Q: The target is the flagellar protein FliT from Bacillaceae: MNRVQPIYDITIKIQRILEGDISANMRQEVIDQINTLLLERGTYMEHASEPFTKEELELGRKLLPINQVIERKMEAIFAEIKDEMKQVKKQKQSNRKYINPYENIHTIDGMFMDKKK

The starting minibinder is: SFLFFLVIGALYDLMKNGASESEAISAAAAMVSSYPGLSKEEKAKALREAIKEIREFYGDDDDDDDAVALLLKQ

Backbone model:
Amino acid sequence: MNRVQPIYDITIKIQRILEGDISANMRQEVIDQINTLLLERGTYMEHASEPFTKEELELGRKLLPINQVIERKMEAIFAEIKDEMKQVKKQKQSNRKYINPYENIHTIDGMFMDKKK
Amino acid sequence: SFLFFLVIGALYDLMKNGASESEAISAAAAMVSSYPGLSKEEKAKALREAIKEIREFYGDDDDDDDAVALLLKQ
Repeated sequence: MNRVQPIYDITIKIQRILEGDISANMRQEVIDQINTLLLERGTYMEHASEPFTKEELELGRKLLPINQVIERKMEAIFAEIKDEMKQVKKQKQSNRKYINPYENIHTIDGMFMDKKK
Repeated sequence: SFLFFLVIGALYDLMKNGASESEAISAAAAMVSSYPGLSKEEKAKALREAIKEIREFYGDDDDDDDAVALLLKQ
């Protein structure tokens, strides 16, 4: 029994999810799927402790480059989220700083309103 | 780490849709504490990073701008 095998299989599932185009509308669903998979992967990691067999070490070494690719993709998603959070914060700040621009406007006699009665 | 990215990603809709800072921090702590297979140090790092980002979102940069504006109006 290779205790790393389920860890590897879950990691491949995560990689496949991240290979697709991820629009902002899909992002939350993708994050929820990956969160579920990483929780499951973590339980297998708790049961895979030293000493490791030769076969476990070999399979674990294949995980290293795959995890690096996954991490870079997750960093890109976070950068998108952070940019969106900054825009939401700016919008909230602008709404609070709204100033009535009409305070010093005088009524203009030349302003035309066509009301035929 | 993956945990930090997942915590911020999972909390984004909550924070965007009106959760308080304390609610977001509590949710982050709950998520981090529930994660299996990570050391206490890894969880602490992820939580500190998540709290930093949460506080940045809720932090009021406007207080500094308002204080400068008041100073300049003298």

A: All structures and binding changes here are computational predictions, not observations.

Q: What does the binder trial p.Phe2Ile + p.Gly9Ile + p.Tyr58Ala do? Phe2 rests on target Leu38, Asn67, Ile70 and Glu71, Gly9 grazes target Gln28, Ile31 and Ile81, and Tyr58 has no lasting contact.

A: It is predicted to impair binding and is dropped. Ile9 fills space by target Ile31, Met74, Ile77 and Ile81, but Ile2 keeps only Leu38 and Ile70. The binder shifts, and its Tyr12 loses a hydrogen bond to target Glu84. These losses may outweigh the filling.

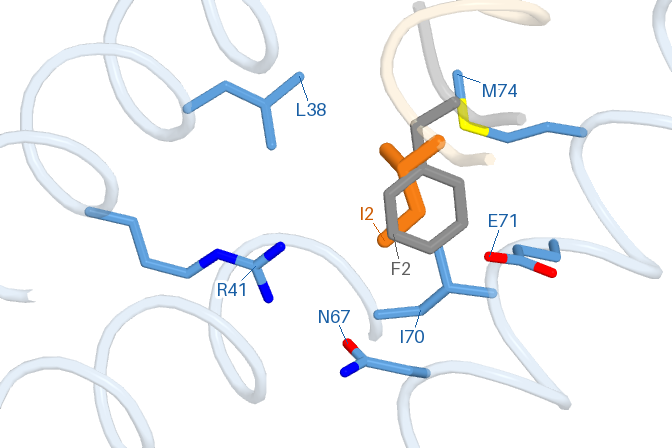
Binder p.Phe2Ile near target Leu38 and Ile70, with the old side chain gray, the new one orange and target residues blue. In every panel, a dashed line is a polar contact in that particular model; the discussion ignores those that don't recur across predictions.

Q: What about p.Phe2Ile + p.Tyr12Phe? Tyr12 touches target Ile81, Glu84 and Met85, hydrogen-bonding to Glu84.

A: This is expected to be a stronger binder and becomes the parent sequence. Ile2 touches target Leu38, Ile70 and Glu71. Phe12 gives up the hydrogen bond but adds target Val88, so a purely hydrophobic ring may suit this patch, though either swap could be responsible.

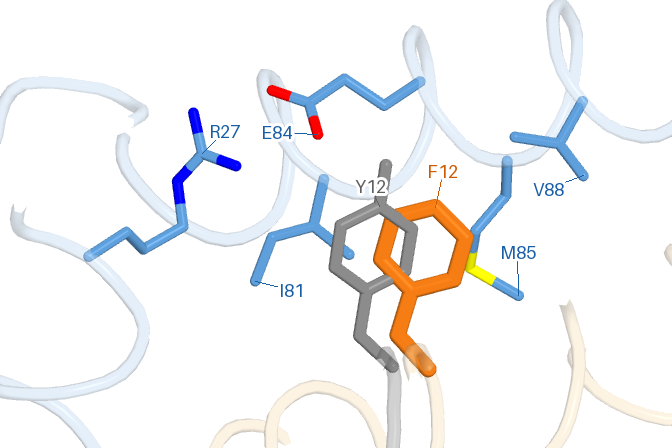
Binder p.Tyr12Phe near target Ile81, Glu84, Met85 and Val88.

Q: And p.Tyr35Asn + p.Phe57Lys + p.Asp63Thr? Binder Tyr35 hydrogen-bonds to target Asn35 and covers Leu38 and Leu39. Phe57 meets target Met85, Val88 and Lys89, while Asp63 has no regular partner.

A: The variant is far inferior by the score, with no reliable placement. Removing two aromatic contacts probably hurts, as may putting a positive charge near target Lys89.

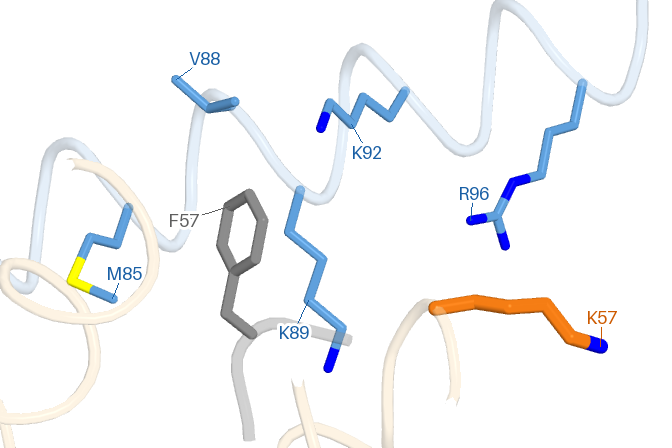
Binder p.Phe57Lys near target Met85, Val88 and Lys89.

Q: How does p.Ala10Trp + p.Phe12Val + p.Gly59Gln fare? Ala10 skims target Gln28 and Ile31, Phe12 covers the patch around target Met85, and Gly59 makes a backbone hydrogen bond to target Lys89.

A: A weaker binder is expected, so the parent sequence stays. Trp10 reaches target Ile31, but Val12 keeps only Ile81 and Met85, and the bond to Lys89 disappears. Valine may be too small to replace the ring.

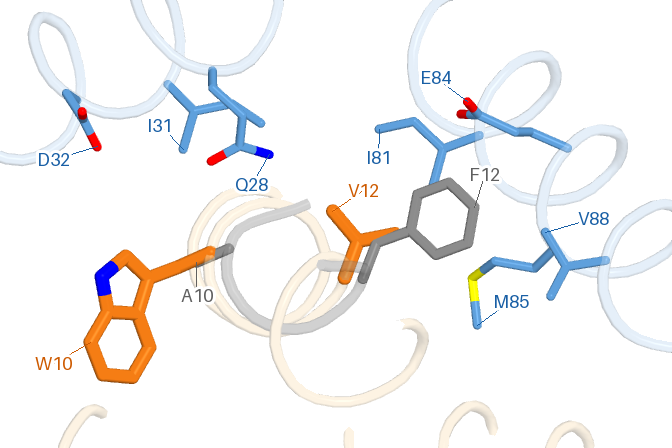
Binder p.Phe12Val and p.Ala10Trp near target Ile31, Ile81 and Met85.

Q: What of p.Phe5Asn + p.Gly9Ile + p.Asn17Lys? Phe5 lies against target Met74, Glu75 and Phe78, Gly9 makes only glancing contact, and Asn17 makes none consistently.

A: These swaps are predicted to improve binding, and all three carry forward. Ile9 nestles among target Ile31, Met74, Ile77 and Phe78, Asn5 keeps only Met74, and Lys17 brushes Gln28. The binder shifts, bringing its Ile2 to target Met74 and its Leu3 to target Leu38. Since Ile9 also appears in an inferior variant, it may need the room that a smaller residue 5 provides.

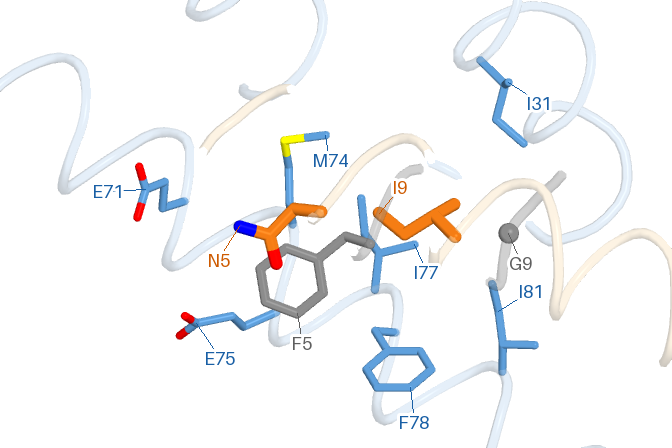
Binder p.Gly9Ile and p.Phe5Asn near target Ile31, Met74, Ile77 and Phe78.

Q: What happens with p.Ile2Phe + p.Phe12Tyr? Ile2 now contacts target Leu38, Asn67, Ile70 and Met74, and Phe12 contacts target Phe78, Lys82 and Met85.

A: Predicted binding is greatly impaired, and the complex becomes uncertain. The starting design accommodates both residues, so the shifted arrangement may leave less room for the ring at 2 or the hydroxyl at 12.

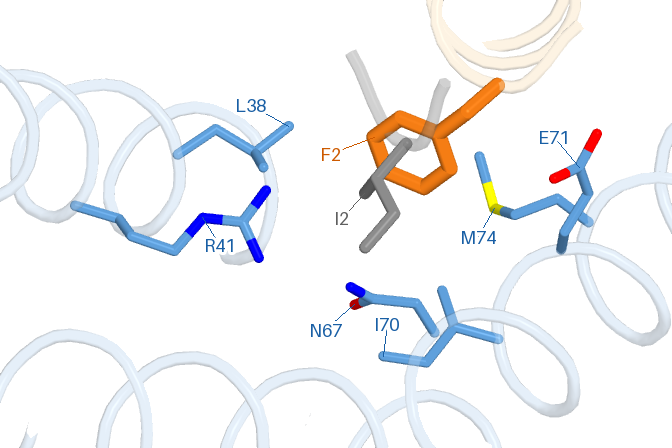
Binder p.Ile2Phe near target Leu38, Ile70 and Met74.

Q: And p.Leu3Asp + p.Ala10Met? Leu3 touches target Leu38, and Ala10 touches target Ile31.

A: A much weaker binder is expected, with no dependable binding mode. Aspartate would put charge against a hydrophobic surface, and methionine may crowd target Ile31.

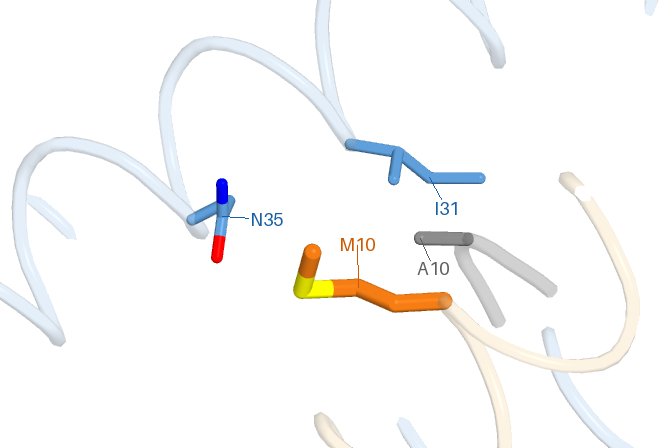
Binder p.Ala10Met near target Ile31 and Asn35.

Q: What does p.Lys16Asn + p.Glu53Lys do? Lys16 touches target Met85 and forms a salt bridge with Glu84, while lying near the positive Arg27. Glu53 rests on target Phe78.

A: The pair is superior by the score and gives the new parent sequence. The binder shifts, and Asn16 touches target Ile81 and Met85 and hydrogen-bonds to Glu84. Lys53 has no lasting contact. A neutral amide plausibly keeps the link to Glu84 while avoiding repulsion from Arg27.

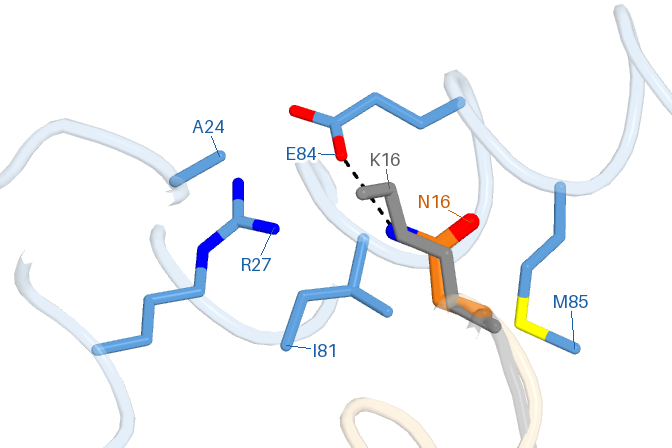
Binder p.Lys16Asn near target Arg27, Ile81, Glu84 and Met85.

Q: How about p.Ala10Ile + p.Met15Tyr? Ala10 sits against target Ile31, and Met15 against target Met85.

A: This is predicted to impair binding severely, leaving the placement unresolved. Both swaps add bulk, so crowding at either site is possible.

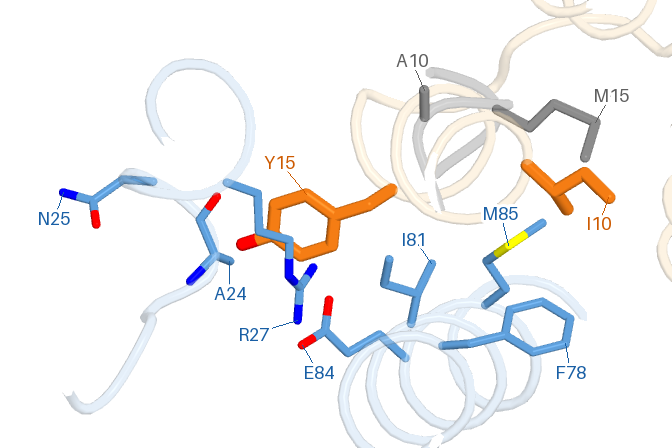
Binder p.Met15Tyr and p.Ala10Ile, with target Arg27, Ile81 and Met85.

Q: And p.Ile2Phe + p.Ile9Leu + p.Phe12Tyr? The old residues contact the target around Ile70, Ile77 and Met85, respectively.

A: By the score it is far inferior, without a trustworthy complex. The swaps at 2 and 12 already do this together, so all we learn about Leu9 is that it does not rescue them.

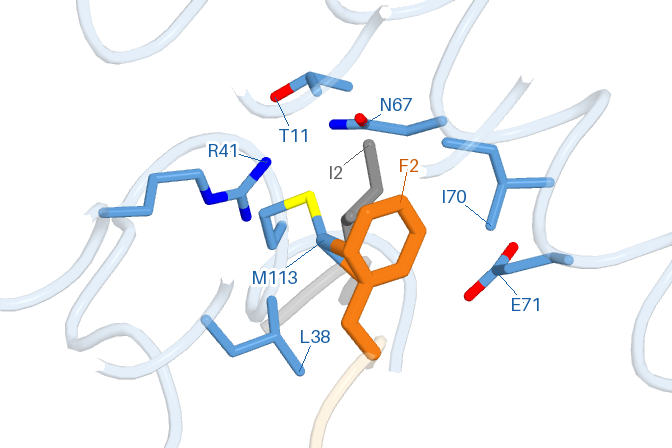
Binder p.Ile2Phe near target Leu38, Asn67 and Ile70.

Q: What about p.Ser34Lys + p.Tyr35Met? Ser34 grazes target Leu39, and binder Tyr35 hydrogen-bonds to target Asn35 while covering Leu38 and Leu39.

A: It is expected to be a far weaker binder. Lys34 still only grazes target Leu39, and Met35 loses steady contact. Tyrosine's ring and hydroxyl together probably anchor this loop.

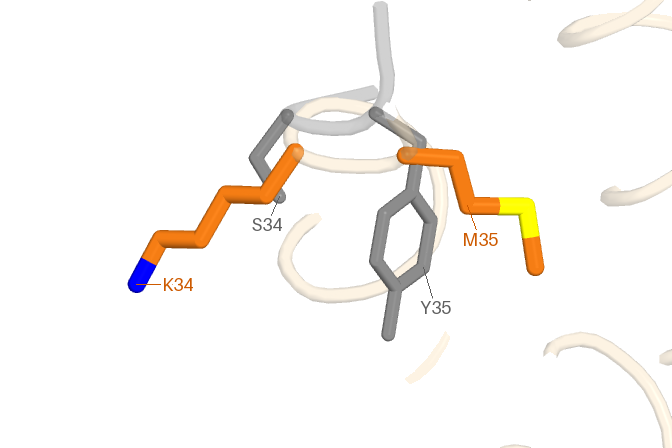
Binder p.Tyr35Met and p.Ser34Lys, with the old binder overlaid on the new pose.

Q: What comes of p.Leu3Val + p.Met15Ile? Leu3 meets target Leu38, and Met15 meets target Met85.

A: Predicted binding is essentially unchanged, and the parent sequence stays. Both contacts survive a shift of the binder, suggesting that these sites accept other modest hydrophobic side chains.

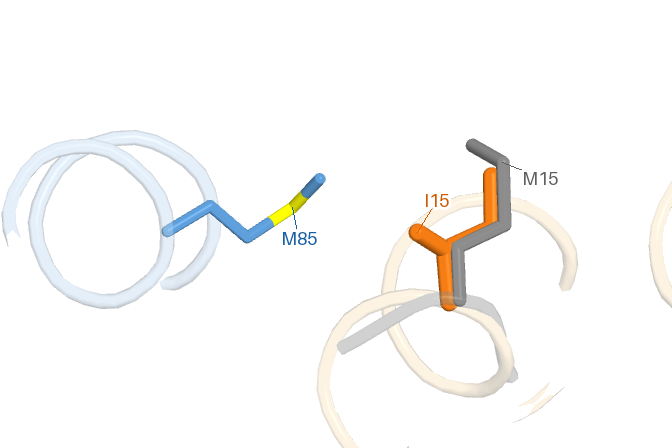
Binder p.Met15Ile beside target Met85.

Q: And p.Ala19Ile + p.Lys53Glu? Neither old residue consistently touches the target.

A: The score is about level, so neither swap is kept. The binder shifts, Ile19 finds no steady partner, and Glu53 returns to target Phe78. This suggests that Asn16, more than Lys53, explains their earlier joint gain.

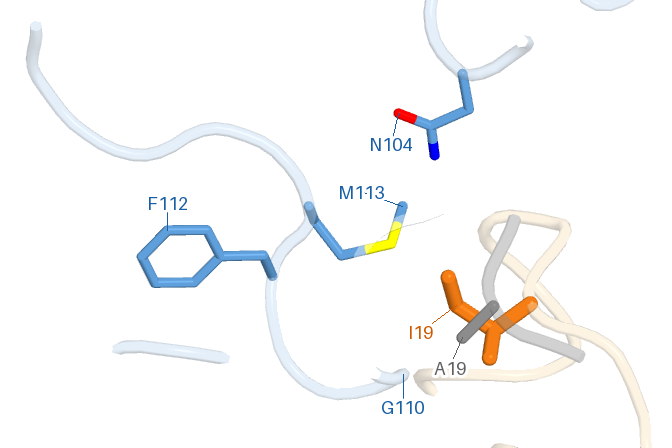
Binder p.Ala19Ile, with target Asn104, Phe112 and Met113.

Q: How does p.Ile2Phe + p.Ile9Glu + p.Asp13Ser do? Both isoleucines lie on largely hydrophobic surface around target Met74. Asp13 touches target Ile31 and forms a salt bridge with Arg27.

A: A large impairment is predicted, with no convincing placement. Burying a charge at 9, losing the salt bridge and enlarging residue 2 could each contribute.

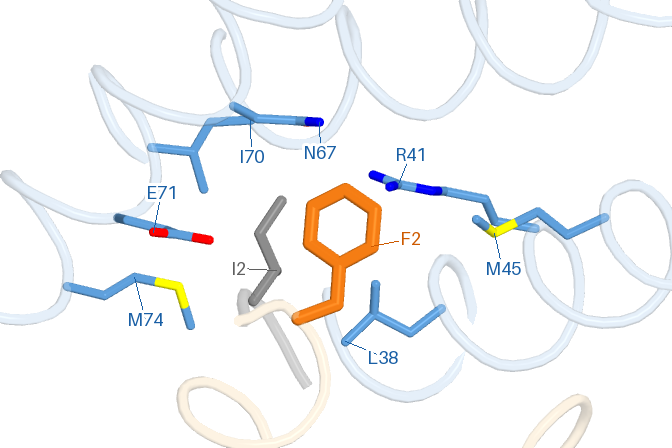
Binder p.Ile2Phe near target Leu38, Ile70 and Met74.

Q: What of p.Asp13Leu + p.Tyr58Ala? Asp13 pairs with target Arg27, and Tyr58 only skims target Met85.

A: The result is far inferior by the score, and its position on the target is unclear. Leucine cannot keep the salt bridge, a likely cause, though losing Tyr58 might also disturb the binder's fold.

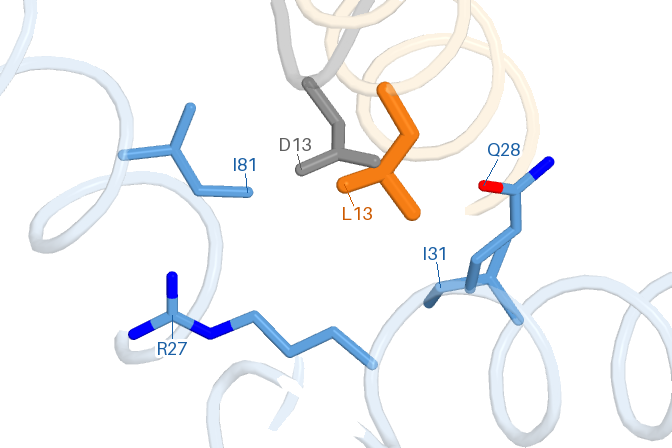
Binder p.Asp13Leu near target Arg27, Gln28 and Ile31.

Q: And p.Ile8Val + p.Asn16Lys? Ile8 touches target Phe78, while Asn16 touches target Ile81 and Met85 and hydrogen-bonds to Glu84.

A: This is expected to be a much weaker binder. The binder shifts, with Val8 still on target Phe78. Lys16 regains its salt bridge to target Glu84 but again approaches Arg27. That fits charge repulsion, although the smaller Val8 may share the blame.

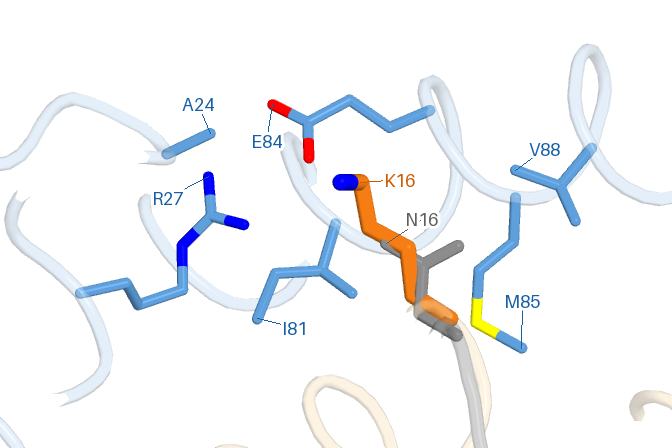
Binder p.Asn16Lys near target Arg27, Glu84 and Met85, with the old binder overlaid on the new pose.

Q: Which design is best overall?

A: The one carrying p.Phe2Ile + p.Phe5Asn + p.Gly9Ile + p.Tyr12Phe + p.Lys16Asn + p.Asn17Lys + p.Glu53Lys. It is far superior to the start by the score, with a confidently predicted interface. Its sequence is: SILFNLVIIALFDLMNKGASESEAISAAAAMVSSYPGLSKEEKAKALREAIKKIREFYGDDDDDDDAVALLLKQ

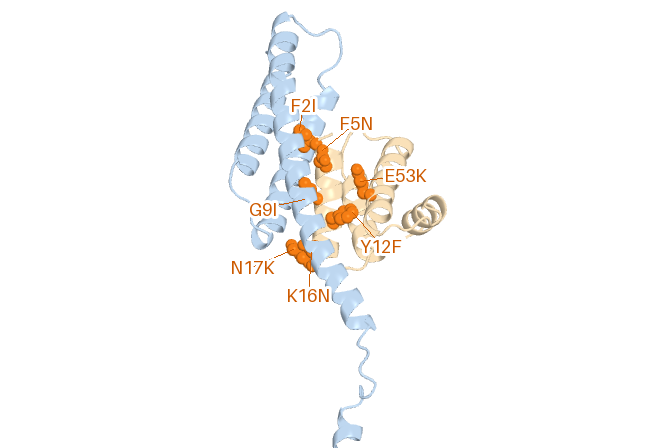
The final complex, with the target pale blue, the binder pale orange and side chains that differ from the start as orange spheres.

Q: What does this target want from a binder?

A: The predictions favor a helix that lays hydrophobic side chains along target Ile31, Leu38, Met74, Phe78 and Met85. On the binder, that means isoleucine at 2 and 9, Leu6 and Ile8 alongside, a smaller residue such as asparagine at 5, phenylalanine at 12, and modest hydrophobic residues at 3 and 15. They also favor binder Asp13 for target Arg27, neutral Asn16 for target Glu84, Tyr35 for target Asn35 and the nearby leucines, and Phe57 near target Met85.

Since the swaps come in groups, the warnings are inferences. The predictions disfavor charge at binder positions 3 and 9, bulk at 10, lysine at 16, restoring Phe2 with Tyr12, and giving up Asp13 or Tyr35.